The target was a pyridoxamine 5'-phosphate oxidase family protein from Actinomycetota. The site addressed by the binder, a nanobody, combined several strands with the helices and loops beside them.

Target sequence: MIDADMRLIVEAAKLTFVATVRPDGSPSLSPKASARVYDDEHIAFMNIASPGTIENLTADPRIEMNTVDIFRRRGYRFTGTAAIHDRESPVYQWLHSWLLDLNGPGYPAHEAVLVHVDRVQPIMSPAYAFGGGDETALVAEWSKKYQAGQSEMEKM

Starting nanobody: QVQLVESGGGVVQPGRSLRLSCAASGFTVNSYLMGWYRQAPGKQRELVASISSRGGLIFYADSVKGRFTISRDNSKNTMYLQMNSLKPEDTAVYYCARYDLVTRGSARLLRYWGQGTQVTVSS

Predicted complex (target, then binder):
């Protein structure tokens, strides 16, 4: 189900947006910087500071995730069901160990969420269909655009 | 019914080896995330090693990495923990566990435990 390109995109995108269902049925959307492919059918992320996401999943385990590489202008939508893993779980400890290696000691981590992926759909910029579709050129173009945005933030 | 039975514990000197076995019944070991835990007297239970159902994703706690090896034999429906270079701090009751990765109608995790096997490392 989850192939090498999907793994590359999850690792490169840095943010995955997670959709869950609130008790009143309304949509909830939360960005997650900790998404990591667990195996060929599962993606995990850590609950750092989103108790609402955990609350929603406890009542309704349905979940959808968008992971988009903003430079490559493409990604994936993952649809599935969640399981909440506490600190004793191997999934939590595997993910937490990775996060500590990346972010240093004391990185906050409450629960791991393991998503069984039922369906994957590609997300593609229209540039791939009608604009010549050169990924390398898109990366170069969007790298420049985001560098300009970084210069703008530095002036603030 | 799901049952997990640990065996292979004992009393050994530091530096020696032991192999723990977790015999499973009521399910196929290859189909689930499984792990080894240990608990020393007066301490919290801690994860030692785990093995995923399909990818061969294996995780070790830092305290045992390089010394312990988790494996399974699907034909015997058994999971193993090979423990080399044993240290006094490895003394504990060792438990095997099975996890359901997804539960029906809820995100709550289900866990199944064995009864444990004692490992004592003393000079």
């Amino acid at each position: 189900m989850i192939d090498a390109d999907m793994r590359l995109i999850v690792e490169a995108a840095k943010l995955t947006f997670v959709a869950t269902v609130r008790p009143d049925g309304s949509p909830s959307l939360s960005p997650k910087a900790s998404a990591r492919v667990y195996d060929d059918e599962h993606i995990a992320f850590m609950n750092i500071a989103s108790p609402g996401t955990i609350e929603n999943l406890t009542a309704d385990p349905r979940i959808e995730m968008n992971t988009v590489d903003i430079f490559r202008r493409r990604g994936y939508r993952f649809t599935g069901t969640a399981a909440i893993h506490d600190r004793e779980s191997p999934v939590y400890q595997w993910l937490h160990s990775w996060l500590l290696d990346l972010n240093g000691p004391g990185y906050p981590a409450h629960e791991a969420v393991l998503v069984h992926v039922d369906r994957v759909q590609p997300i593609m910029s229209p540039a791939y269909a009608f604009g010549g579709g050169d990924e390398t050129a898109l990366v170069a173009e969007w790298s420049k655009k985001y560098q300009a945005g970084q210069s703008e933030m530095e002036k603030m | 019914q799901v049952q997990l039975v640990e065996s292979g514990g004992g009393v050994v000197q530091p530096g020696r080896s032991l192999r723990l076995s977790c015999a499973a019944s009521g399910f196929t070991v290859n189909s689930y995330l499984m792990g080894w835990y240990r608990q020393a007297p007066g301490k919290q239970r801690e994860l030692v090693a785990s093995i995923s159902s399909r990818g061969g994703l294996i995780f070790y706690a830092d305290s045992v990495k390089g010394r312990f090896t988790i494996s399974r034999d699907n034909s015997k429906n058994t999971m193993y923990l090979q423990m080399n270079s044993l240290k006094p701090e490895d003394t504990a009751v060792y438990y095997c566990a099975r996890y359901d990765l997804v539960t029906r109608g809820s995100a709550r995790l289900l866990r199944y435990w064995g009864q444990g096997t004692q490992v004592t490392v003393s000079s």

Residues are numbered sequentially along each chain, not by an antibody scheme. In the starting design, CDR3 lay along the target strand from T81 to H85, and CDR2 met target Y38, Q93 and W94. Binder side chains gathered around target P90, while binder arginines paired with the acidic target residues D40, E41, D86 and E88. All structures and effects on binding described here come from computation, not measurement.

## Variant 1: Y99K + L101T

In CDR3, Y99 rested against target S89 and P90, and L101 against target L114. With both replaced, the variant scored far below the starting design, and no reliable binding pose emerged. Exchanging two largely nonpolar side chains for a charged one and a small polar one probably removed useful packing.

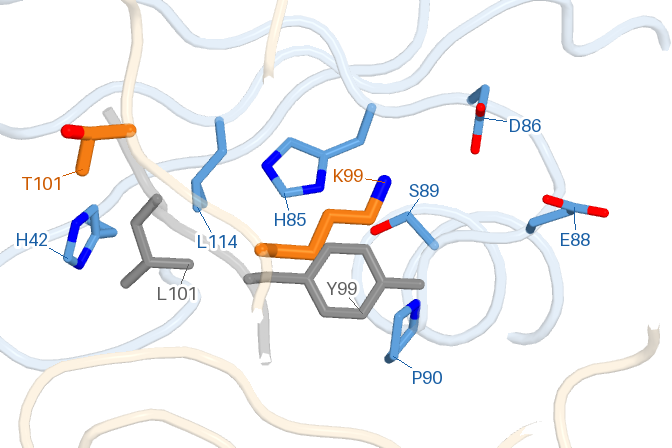
Y99K + L101T near target S89, P90 and L114, with old side chains gray, new ones orange and target residues blue. Each close-up shows one of several predicted models, with close polar atoms joined by dashes; the text counts only contacts that most of the models share.

## Variant 2: R54G + R111K

Binder R54 in CDR2 formed salt bridges with target D40 and E41, as R111 in CDR3 did with target D86 and E88. The predicted effect was strongly negative, and the complex could not be modelled with confidence. Glycine removes a charge, while lysine lacks arginine's broad hydrogen-bonding group; either loss might have mattered.

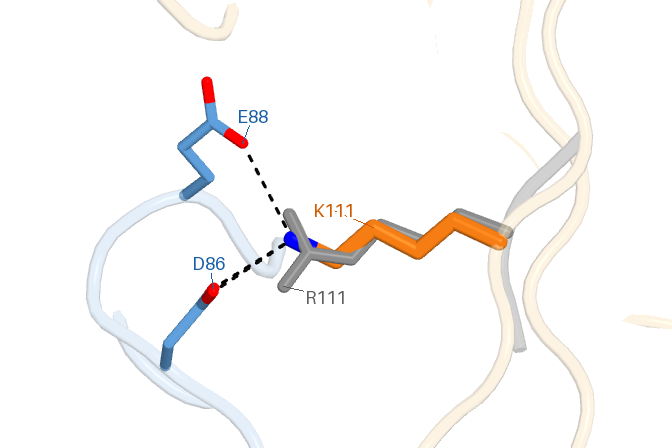
R111K beside target D86 and E88.

## Variant 3: S53F + L109A

S53 in CDR2 had no consistent partner, and L109 in CDR3 touched target H85. This variant was predicted to bind much more tightly and became the best design so far. F53 lay against target Y38, H42 and L114, while A109 kept the H85 contact and added a backbone hydrogen bond to target I84. The smaller alanine may have let CDR3 settle against the strand, although the two contributions could not be separated.

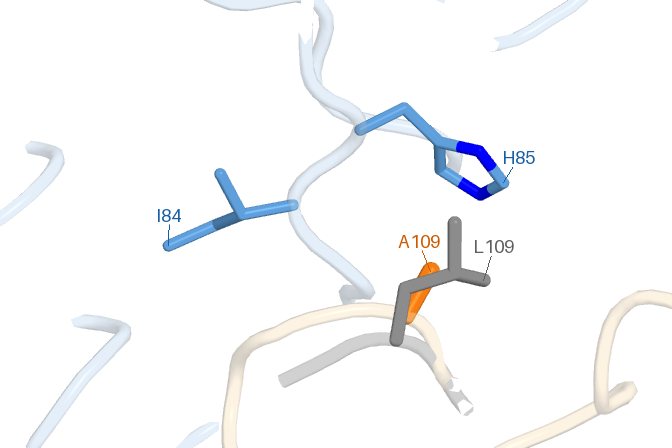
L109A beside target I84 and H85.

## Variant 4: F59W

The ring of F59 in CDR2 lay against target Q93 and W94. Tryptophan here scored below the best design so far. It touched the same residues, so the contacts did not explain the decline.

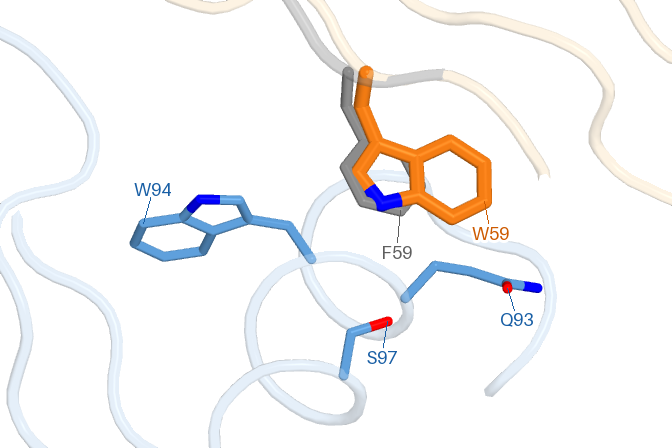
F59W with target Q93, W94 and S97.

## Variant 5: R54G + F59N

Binder R54 now paired with target E41, and F59 still covered target Q93 and W94. Replacing both had a large negative predicted effect. G54 made no lasting contact, and N59 only grazed target W94, suggesting a cost from losing the salt bridge, the aromatic packing or both.

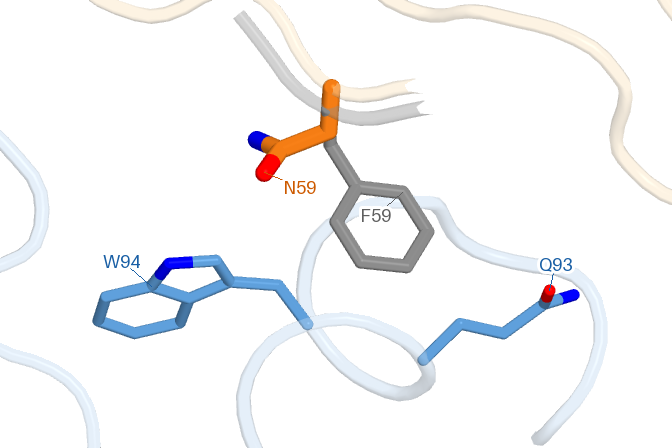
F59N near target Q93 and W94.

## Variant 6: S52L + V102H

S52 in CDR2 touched target Y38, and V102 in CDR3 touched target T81. The variant scored far below the best design so far and lacked a dependable pose. Both new side chains were larger, so crowding was a possible cause.

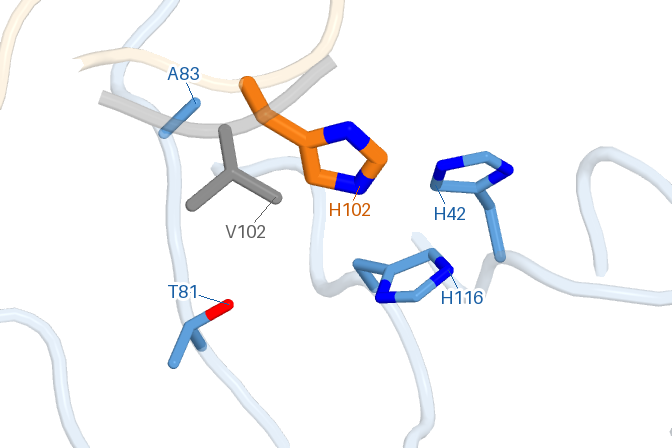
V102H among target H42, T81, A83 and H116.

## Variant 7: A107L

A107 in CDR3 contacted target T58 and I84 and shared a backbone hydrogen bond with the latter. With leucine, the nanobody was predicted to bind much more weakly. L107 retained target T58 but lost both interactions with I84, perhaps because its shape pushed the loop off the strand.

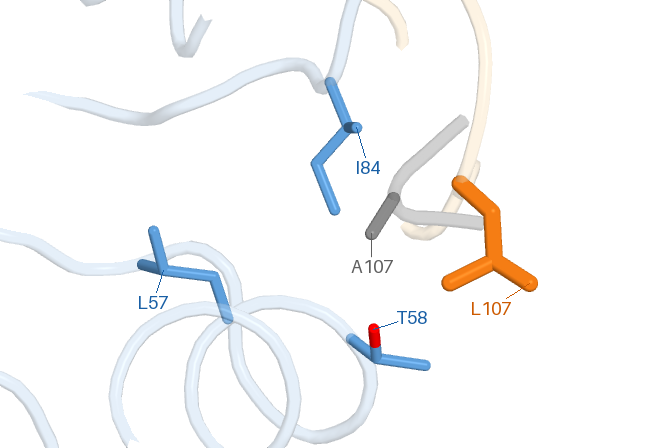
A107L near target L57, T58 and I84.

## Variant 8: L33M + V102I

L33 in CDR1 sat against target P90, and binder V102 against target T81. The predicted effect of the pair was strongly negative, leaving the binder's placement uncertain. Both replacements preserved hydrophobicity, which suggested that shape mattered at one or both positions.

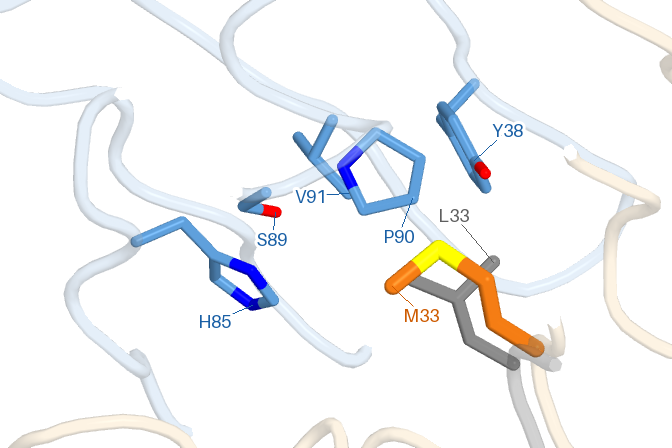
L33M near target Y38, S89, P90 and V91.

## Variant 9: F53L + F59I

Binder F53 contacted target Y38, H42 and L114, while F59 contacted target Q93 and W94. Exchanging both rings for aliphatic side chains gave a variant that scored below the best design so far. L53 had no stable partner, and I59 touched target P90 and W94 but no longer Q93. A branched side chain may have covered this helix less well than a ring, though neither replacement was tested alone.

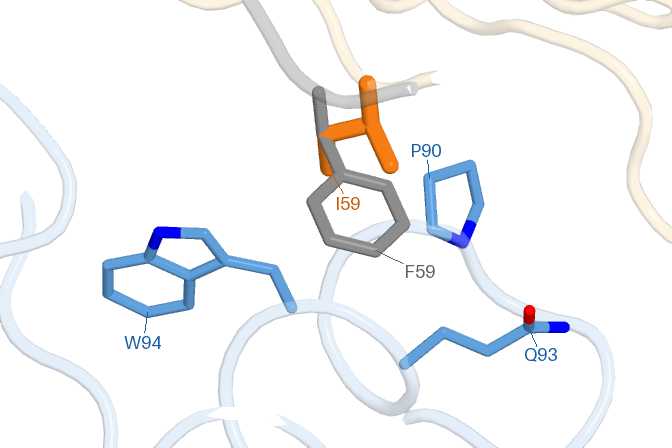
F59I with target P90, Q93 and W94.

## Variant 10: S50G + A109G

S50 in CDR2 touched target P90; binder A109 touched target H85 and hydrogen-bonded to the backbone of target I84. The double glycine variant was predicted to bind far more weakly, and no trustworthy pose was found. Glycine can still form backbone hydrogen bonds, so lost packing or added flexibility was a plausible reason.

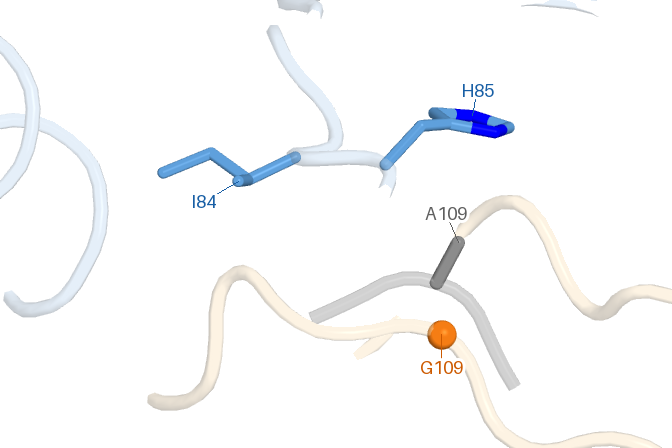
A109G beside target I84 and H85.

## Variant 11: Y99W

Binder Y99 lay against target H85, S89 and P90. The predicted effect of tryptophan was positive, and it joined S53F + L109A in the best design so far. W99 contacted target E88, S89 and P90, and nearby binder L101 gained contacts with target H42 and L114. The broader ring probably fitted better where the target loop entered the helix.

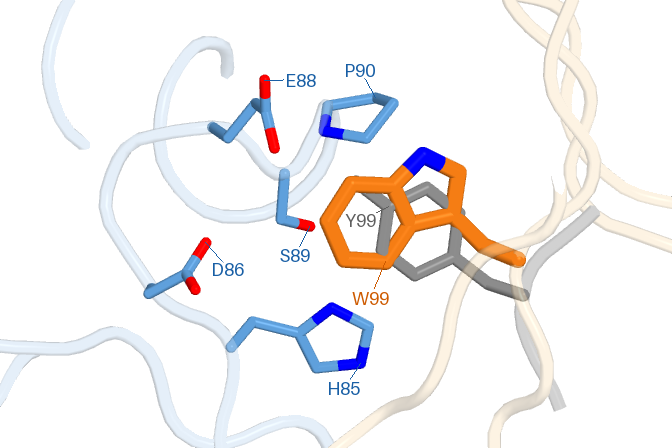
Y99W near target H85, E88, S89 and P90.

## Variant 12: W99L

The newly placed W99 spanned target E88, S89 and P90. Leucine in its place scored far below the best design so far. L99 touched target H85 and P90 but missed E88 and S89, and framework W113 also lost its contact with target E88. Hydrophobicity alone apparently could not substitute for a broad aromatic face.

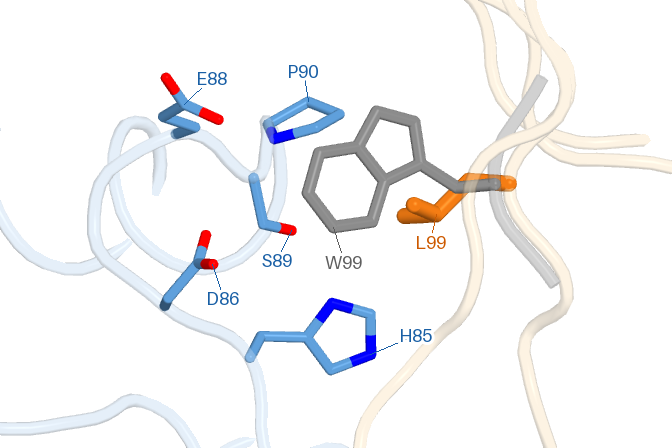
W99L near target H85, E88, S89 and P90.

## Variant 13: A107I

Binder A107 touched target T58 and held its backbone hydrogen bond to target I84. The predicted effect of isoleucine was roughly neutral, so alanine stayed. I107 kept the bond and contacted target L57, T58, P61 and I84, without evident benefit from the extra packing. Set beside A107L, this suggested that preserving the backbone bond mattered more than side-chain size.

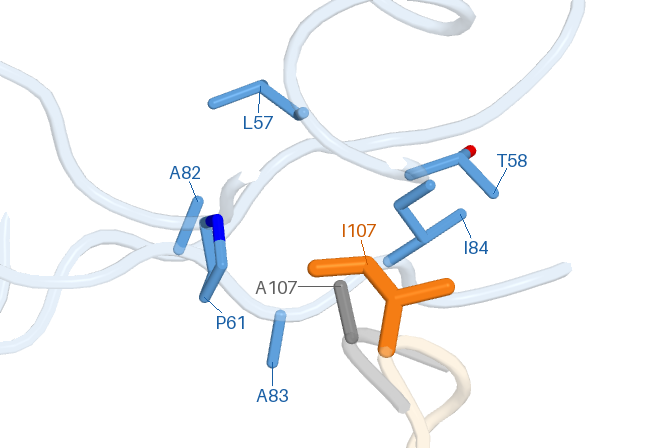
A107I among target L57, T58, P61 and I84.

## Variant 14: S52K + W99R

Binder S52 adjoined target Y38, and W99 covered target E88, S89 and P90. With basic residues at both positions, the variant was predicted to bind much more weakly and could not be placed reliably. Despite the nearby target acids, arginine may have been a poor substitute for the ring, although K52 could also have interfered.

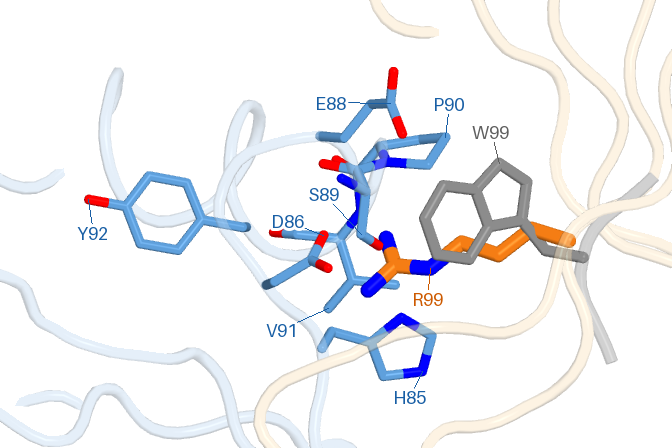
W99R, laid onto the earlier design's pose, near target D86, E88, S89 and P90.

## Variant 15: F53S + G105Y

Binder F53 now lay against target D39, E41 and H42, whereas G105 in CDR3 had no regular contact. The variant scored above the best design so far, and both replacements were kept. Neither new residue steadily touched the target. Instead, the backbone of binder L101 gained a hydrogen bond to target H85, and V102 gained contacts with target T81 and A83, while some others, including the salt bridge from binder R54 to target E41, disappeared. The benefit may have come indirectly through loop shape and could not be assigned to either replacement.

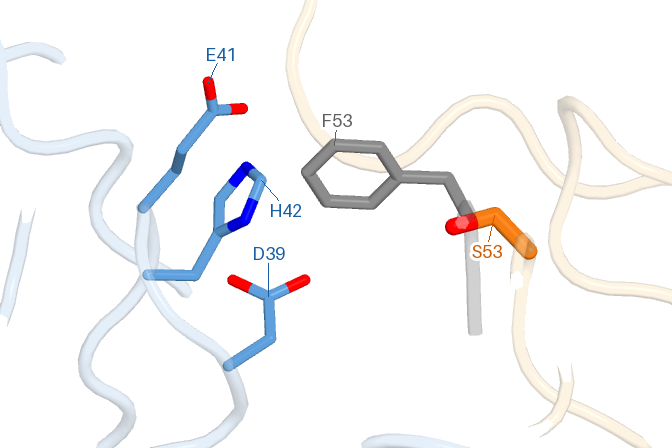
F53S near target D39, E41 and H42.

## What the target wanted from a binder

The best design overall was variant 15, which carried Y99W + G105Y + L109A and scored far above the start, with a confidently predicted interface.

Final nanobody: QVQLVESGGGVVQPGRSLRLSCAASGFTVNSYLMGWYRQAPGKQRELVASISSRGGLIFYADSVKGRFTISRDNSKNTMYLQMNSLKPEDTAVYYCARWDLVTRYSARALRYWGQGTQVTVSS

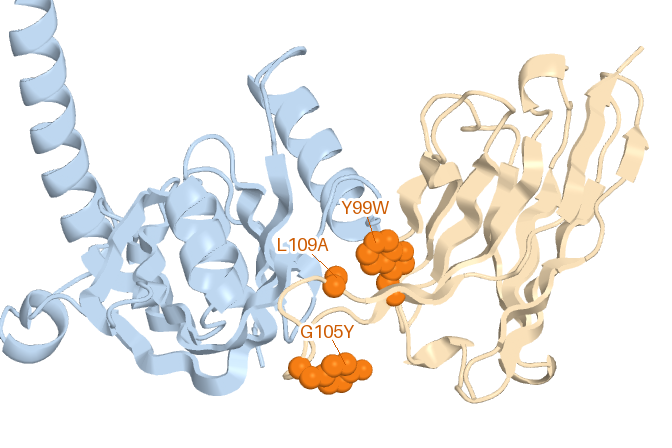
The final complex, with the target pale blue, the binder pale orange and side chains that differ from the start as orange spheres.

The predictions favored a CDR3 held against the target strand by backbone hydrogen bonds from binder positions 107 and 109 to target I84. Alanine suited both positions, and isoleucine was tolerated at 107. They also favored aromatic rings at two binder positions: tryptophan at 99, over target E88 to P90, and phenylalanine at 59, against target Q93 and W94. A ring at binder position 53 was dispensable in the final design.

Around these contacts, the best design kept L33, L47 and S50 against target P90, the nonpolar L101 and V102 on the target strands, and R45, R54 and R111 paired with target acids. Their individual importance was less certain, because they were replaced only in pairs or not at all.

The predictions argued against leucine at binder positions 99 or 107 and tryptophan at 59. On the weaker evidence of paired replacements, they also discouraged positive charge at 99, nonaromatic residues at 59, larger side chains at 52 and 102, and glycine at 50, 54 or 109.